# Designing a minibinder for a PsbP domain protein

The target is a PsbP C-terminal domain-containing protein from seed plants.

Target sequence: MGGNSDKKASAEYIYDVPDGWKEKPVSKIQKGTNGTDSEFYNPKKKSEKEYLTFLDGIRKLAPKEVVLNNLALSDVDLQDLIASAENLSSEERKDDKGQVYYVYEIDGAGAHSLISVTCANNKLYAHFVNAPNPEWSKDQDTLRHIHESFKTVG

Starting binder: PPDSELDPSNPNGTRTYRRRRSEEEDEEAMQLLLEMARRGNMSAFQRLLQLYMFNGEFDKVAEALAALQ

Predicted complex (target, then binder):
Amino acid sequence: MGGNSDKKASAEYIYDVPDGWKEKPVSKIQKGTNGTDSEFYNPKKKSEKEYLTFLDGIRKLAPKEVVLNNLALSDVDLQDLIASAENLSSEERKDDKGQVYYVYEIDGAGAHSLISVTCANNKLYAHFVNAPNPEWSKDQDTLRHIHESFKTVG
Amino acid sequence: PPDSELDPSNPNGTRTYRRRRSEEEDEEAMQLLLEMARRGNMSAFQRLLQLYMFNGEFDKVAEALAALQ
Repeated sequence: MGGNSDKKASAEYIYDVPDGWKEKPVSKIQKGTNGTDSEFYNPKKKSEKEYLTFLDGIRKLAPKEVVLNNLALSDVDLQDLIASAENLSSEERKDDKGQVYYVYEIDGAGAHSLISVTCANNKLYAHFVNAPNPEWSKDQDTLRHIHESFKTVG
Repeated sequence: PPDSELDPSNPNGTRTYRRRRSEEEDEEAMQLLLEMARRGNMSAFQRLLQLYMFNGEFDKVAEALAALQ
């Protein structure tokens, strides 16, 4: 049951997934076009989901407002969410190794998004947790947990 | 070790997802991005431009635009 700690040290990134959520297959074409590397969703409400994207070749973080705007350039849903946001907060956090994460929370007109961005391994990683407002109201403790569980390793 | 794995359930009702990417996987993804952009896939093109603009590589932006024409 708990014998996978050695493999954790060799992973590139990790995050937690709620029990019962399913992995969405991500084809090589999808990885090549939109940069999504992994995705899990609630099968009872497919819009409630988490996913990880990356850009290879990024060596350091730009300022956090620039980073969010750059993520939105190729993401119409994120553009729409930002445009409709009643609240948008951002902050910078450091983990126990000194690695910097930008953390965003967007309270949009119909959905809630938690985004965590970091630069490591010559990549910019972005982890997204998205839920429609009813699911956010019901599940926010779990959604905050999986959002906070994301980290790069190594 | 496998490219990815999902641990057994944690006590808090979650499972830890672990992702391992190799240099070969990274290179393959980049080559696929370049190929799809050359073929006119607009999502791949936009992503390639995003990467070049993020890094300030404006000569590569110009090359990518020329390749579409």

Nothing here is measured: every structure and every effect on binding is a computed prediction.

## Round 1: Q50L

With Q50L, the modelled complex seems about as tightly bound. In the binder's second helix, Q50 rests against target L55 and hydrogen-bonds to target S74 and the N70 backbone. Leucine's side chain cannot make those bonds and simply leans on N70, which suggests they are dispensable. The starting design remains the parent, the best design so far.

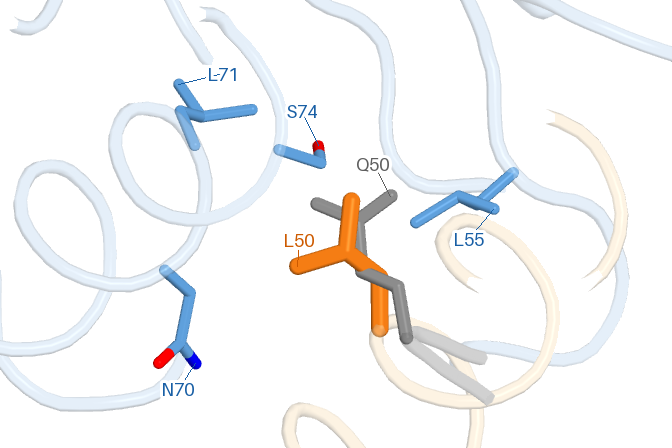
Q50L near target L55, N70, L71 and S74, with the old side chain gray, the new one orange and target residues blue. Here and below, any dashes link polar atoms that lie close in one sampled model; the discussion ignores those that don't recur across predictions.

## Round 2: A44Q

The next swap is A44Q, and the predicted outcome is no real change. This second-helix alanine sits against target T33, whereas the longer glutamine only grazes target I29. The binder shifts its pose, gaining some contacts and losing others, and the swap is dropped.

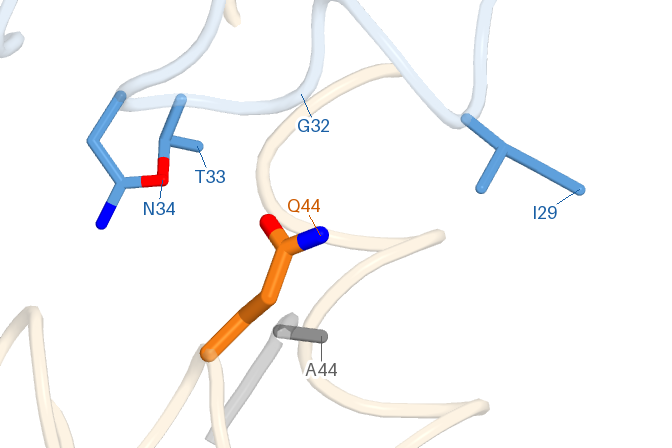
A44Q beside target I29, G32, T33 and N34.

## Round 3: Y17F

In the Y17F mutant, predicted binding is preserved. Y17 lies on the binder's second strand, pairing its backbone with target Y15 while its ring nestles among target Y13, Y15, S38 and F40. Phenylalanine does all of this too, so the hydroxyl appears to add little. The parent keeps tyrosine.

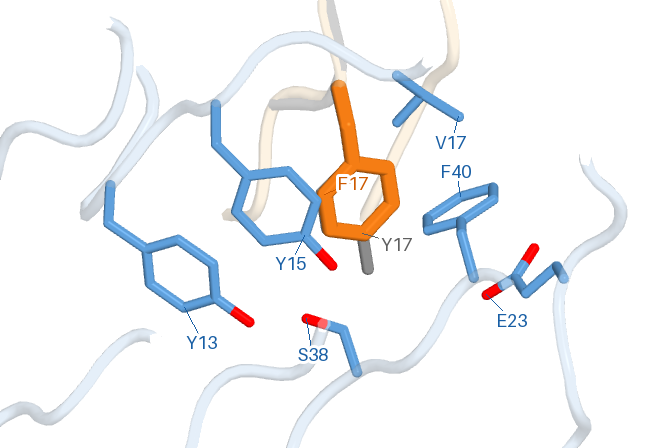
Y17F among target Y13, Y15, S38 and F40.

## Round 4: N41Q

Applied to the parent, N41Q is computed to be binding-neutral. The asparagine, in a binder loop, hardly reaches target T33. Glutamine is one carbon longer and settles against it, but that small contact brings no evident benefit and the swap is not kept.

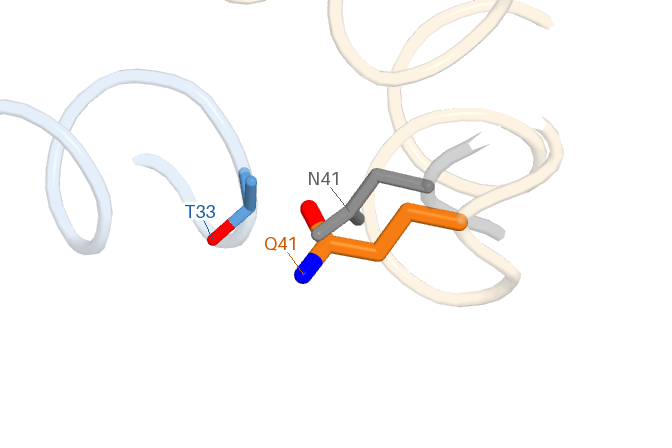
N41Q next to target T33.

## Round 5: N55I

Carrying N55I, the design is expected to bind much like the parent. Binder N55, in the second helix, hydrogen-bonds to the backbone of target G57. Isoleucine gives that up for a nonpolar contact with target I58. It looks like an even trade, and the parent stands.

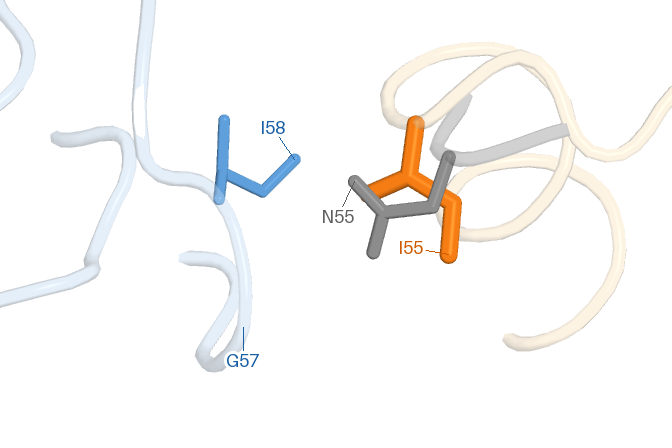
N55I alongside target G57 and I58.

## Round 6: R20W

With R20W, the predicted complex holds together about as well as before. From the binder's second strand, arginine touches target K7 and hydrogen-bonds to its backbone and to target S10. Tryptophan lies along target A9, S10 and A11 instead, bonding to the backbone of the first two. This target loop seems to accommodate either large side chain. Arginine stays.

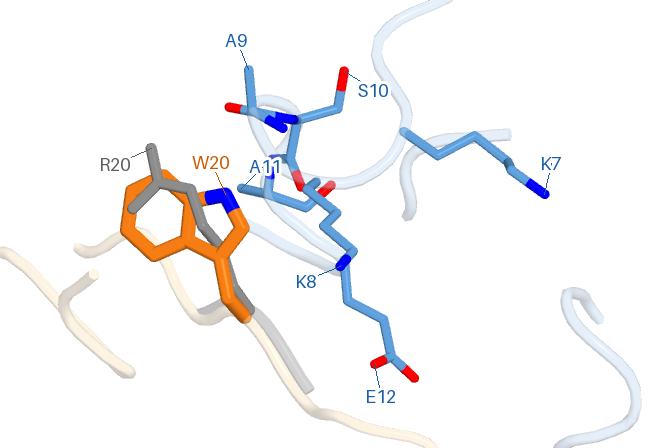
R20W with target residues K7 through E12.

## Round 7: N55R

The binder receives N55R, and the predicted outcome is an improvement. Where asparagine bonds to the backbone of target G57, arginine bonds to the backbone of target D56 and lies against G57 and I58.

Isoleucine also reaches I58, with no gain, so that contact alone is an unlikely explanation. Arginine may benefit from combining it with the new hydrogen bond and a positive charge near acidic D56. This design becomes the parent.

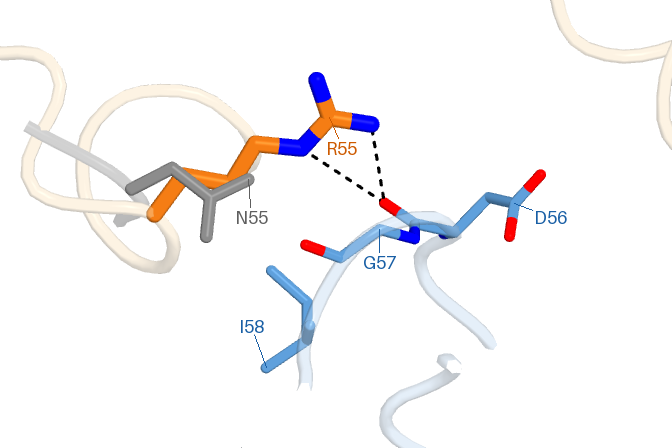
N55R beside target D56, G57 and I58.

## Round 8: D26I

In the D26I mutant, predicted binding is greatly diminished. D26, in the binder's first helix, forms a salt bridge with target K123, although it also sits near the negative charge of target D56. Isoleucine makes no lasting contact with the target, and binder R47 and Q50 lose hydrogen bonds too. The salt bridge probably outweighs any repulsion from D56, and aspartate stays.

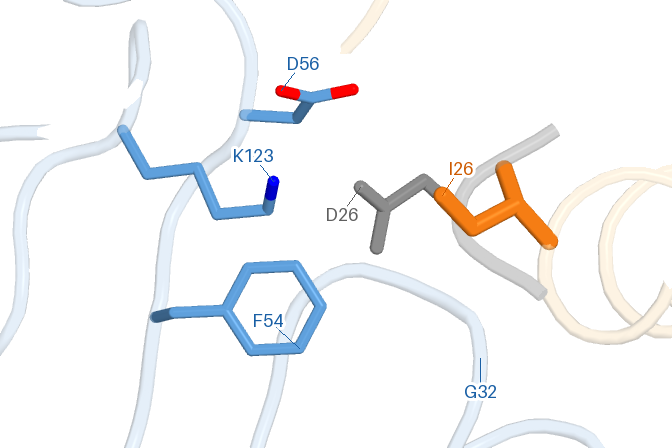
D26I with target G32, F54, D56 and K123.

## Round 9: R19L

Applied to the parent, R19L strongly disfavors binding in the model. At this second-strand position, leucine retains arginine's backbone pairing with target E12 and Y13, and still touches target Y13 and D37. What disappears is the salt bridge to D37, along with a possible repulsion from target K31. With other contacts intact, the lost salt bridge is the likely cause. The swap is rejected.

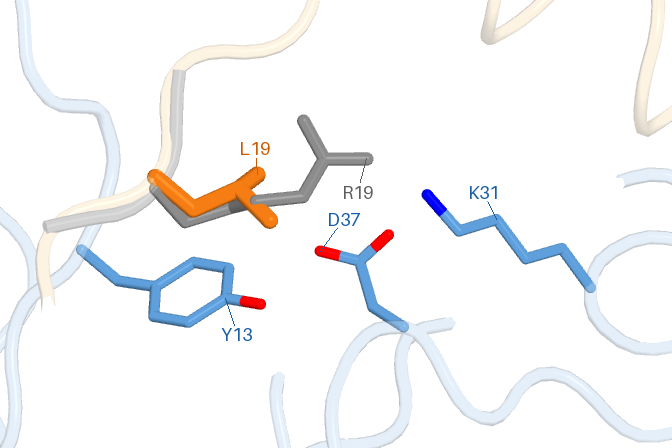
R19L near target Y13, K31 and D37.

## Round 10: Q50S

Carrying Q50S, the binder is predicted to be little different from the parent. Glutamine here touches target L55 and hydrogen-bonds to target S74 and the backbones of N70 and L71. The much shorter serine keeps only the N70 bond, another sign that glutamine's network contributes little overall. The parent is unchanged.

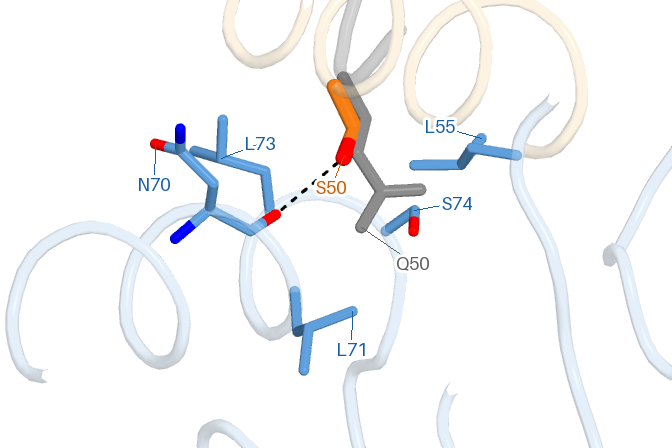
Q50S among target L55, N70, L71, L73 and S74.

## Round 11: L32Y

With L32Y, the modelled complex seems about as tight. The leucine, in the binder's first helix, sits against target I29 and G32, while the bulkier tyrosine merely brushes I29. Since little is lost, this patch is probably a minor part of the grip. Leucine remains.

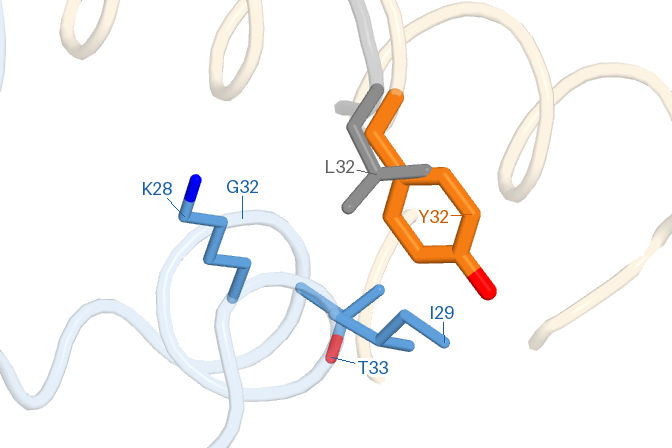
L32Y facing target K28, I29, G32 and T33.

## Round 12: M53E

The swap is M53E, and the computed outcome for binding is a decline. Methionine in the binder's second helix makes a hydrophobic contact with target L73. Glutamate only skims target N70 and L73, and binder Q50 and F54 lose their contacts with target L71. A charged carboxylate is presumably a poor partner for this leucine-lined surface, and methionine stays.

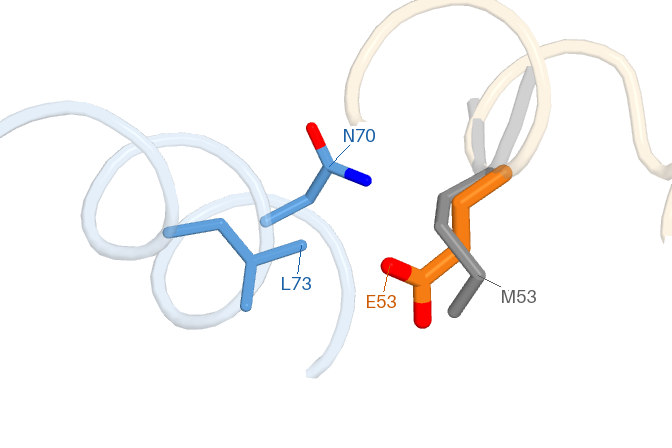
M53E beside target N70 and L73.

## Round 13: R55Y

In the R55Y mutant, predicted binding is diminished. Tyrosine lies along target G57, I58 and R59 and hydrogen-bonds to their backbones, but it gives up arginine's positive charge and its bond to the target D56 backbone. Binder Q50 also loses its bond to target L71. Engaging D56 may matter more than spreading along the loop. Arginine is retained.

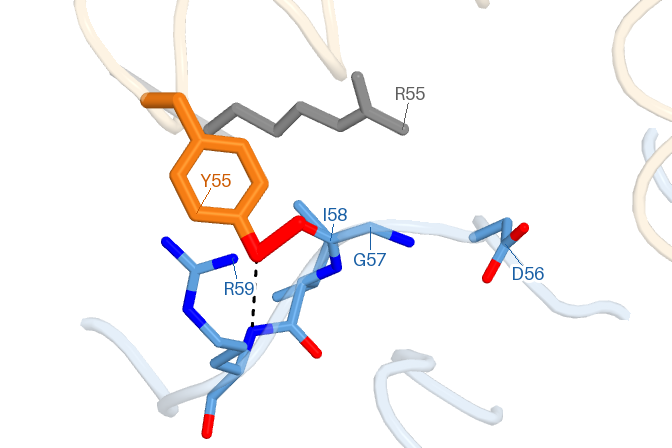
R55Y along target D56, G57, I58 and R59.

## Round 14: D3Y

Applied to the parent, D3Y is predicted to favor binding. The aspartate, on the binder's first strand, has no stable partner on the target. Tyrosine rests against target K8 and A11 and hydrogen-bonds to the backbones of A9 and A11.

Nearby, binder E5 gains a salt bridge with target K8, and binder R20 bonds to the target S10 backbone. The broad ring may give this loop a surface to settle on. D3Y joins N55R in the new parent.

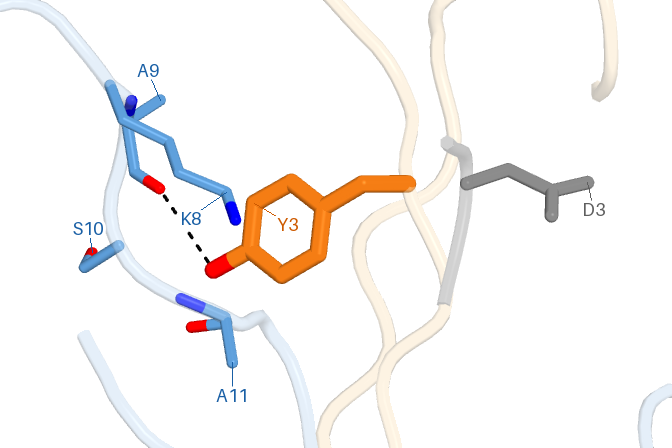
D3Y with target K8, A9, S10 and A11.

## Round 15: Q50M

Carrying Q50M, the design is expected to bind about as well as the parent. Methionine loses glutamine's hydrogen bonds to target N70, L71 and S74, but fits against those residues as well as target L55 and L73. After similar results with leucine and serine, the position looks tolerant of changes in both size and polarity. Glutamine stays.

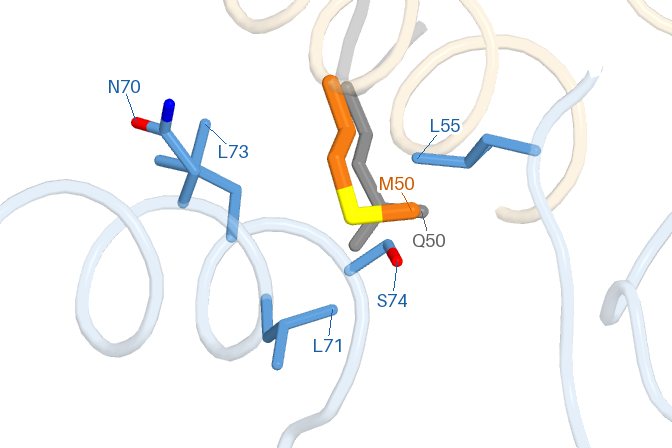
Q50M among target L55, N70, L71, L73 and S74.

## Round 16: R47K

With R47K, the computed complex seems no tighter or looser. From the binder's second helix, arginine stretches over target T33, N34, G35 and L55 and bonds to the target F54 backbone. Lysine still touches N34 and L55, and bonds to the N34 backbone instead. Either long, positive side chain apparently serves, and the parent is kept.

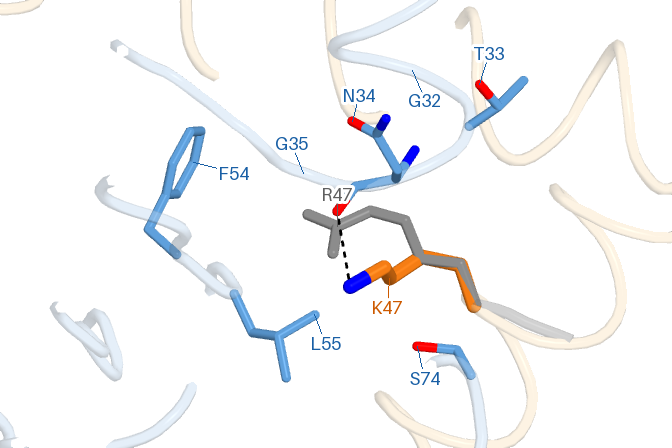
R47K near target T33, N34, G35, F54 and L55.

## Round 17: Y17E

The binder takes on Y17E, and the predicted outcome is a steep decline. Backbone pairing with target Y15 survives, but glutamate touches target V17 and F40 in place of the ring's wider fit against Y13, Y15, S38 and F40. Binder Y3 also loses its hold on target K8 and A11. Given that phenylalanine is tolerated, this aromatic patch probably wants a ring and copes poorly with a charge. Tyrosine stays.

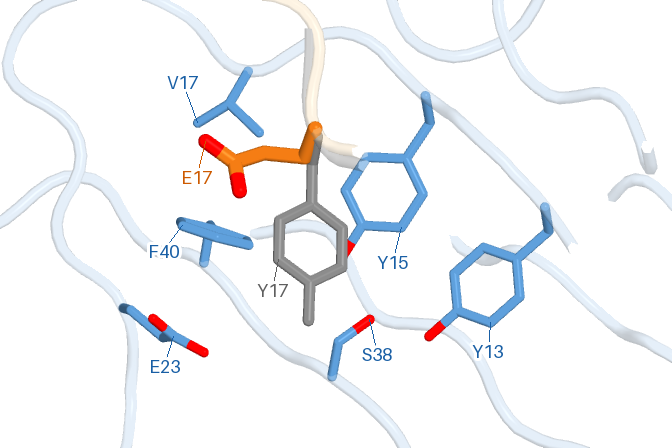
Y17E among target Y13, Y15, V17, S38 and F40.

## Round 18: N12D

In the N12D mutant, modelled binding is preserved. Asparagine and aspartate have similar shapes, and both hydrogen-bond from this binder loop to target H145. The new negative charge lands near target D16 at no apparent cost. The swap is not carried forward.

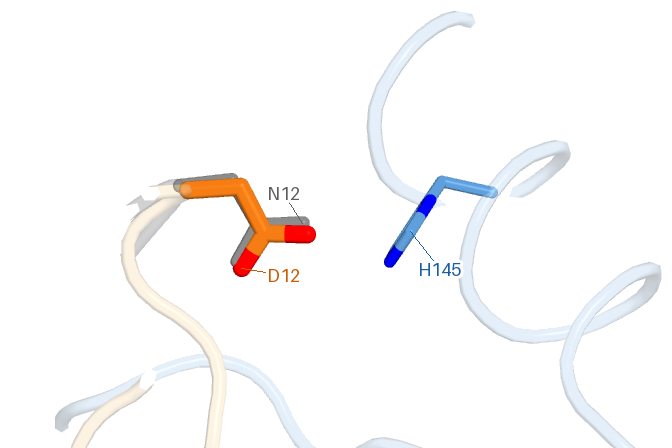
N12D next to target H145.

## Round 19: D26T

Applied to the parent, D26T is predicted to disfavor binding. Threonine touches target D56 without aspartate's repulsion, but cannot form the salt bridge to target K123. Binder Y3 and E5 also lose contact with target K8. Both a polar and a nonpolar replacement have now fallen short, which points to the negative charge as the useful feature. The parent stands.

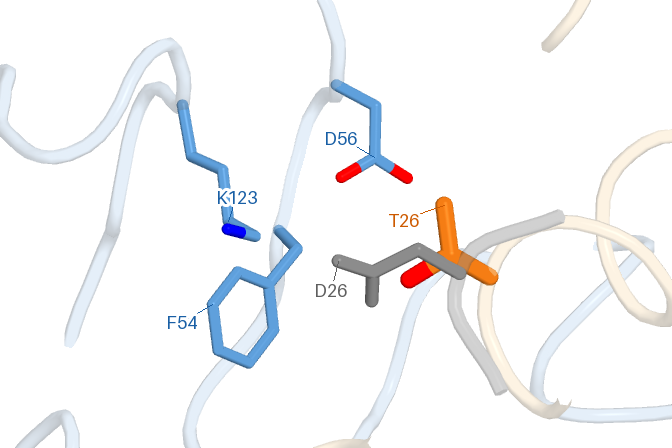
D26T beside target F54, D56 and K123.

## The final design

The best design carries N55R and D3Y. It is predicted to bind far better than the starting design, and its interface is modelled with confidence.

Final binder: PPYSELDPSNPNGTRTYRRRRSEEEDEEAMQLLLEMARRGNMSAFQRLLQLYMFRGEFDKVAEALAALQ

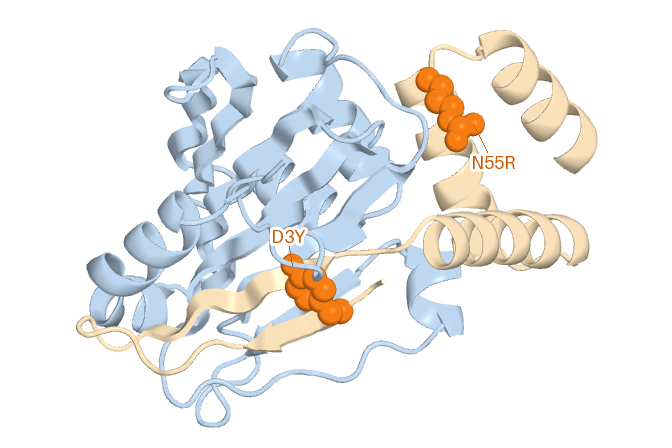
The whole final complex, with the target pale blue, the binder pale orange and the changed side chains, Y3 and R55, as orange spheres.

## What this target wants from a binder

The predictions favor a binder strand that pairs with the target's backbone between E12 and V17. On it, position 17 needs an aromatic ring, tyrosine or phenylalanine, against target Y13, Y15 and F40, and position 19 favors arginine for its salt bridge to target D37. In the first helix, position 26 favors aspartate opposite target K123.

The predicted gains come at target loops: tyrosine at binder position 3 against K8 to A11, and arginine at binder position 55 against D56 and G57. Binder position 53 favors nonpolar methionine beside target L73. Neighboring binder F54 sits in a largely hydrophobic patch, though no swap tests its importance. Binder positions 12, 20, 32, 41, 44, 47 and 50 tolerate the swaps tried without benefiting.

The predictions argue against neutralizing binder R19 or D26, placing glutamate at position 17 or 53, or trading R55 for tyrosine. They favor keeping those charge pairs and hydrophobic contacts while extending the binder's reach onto the target's loops.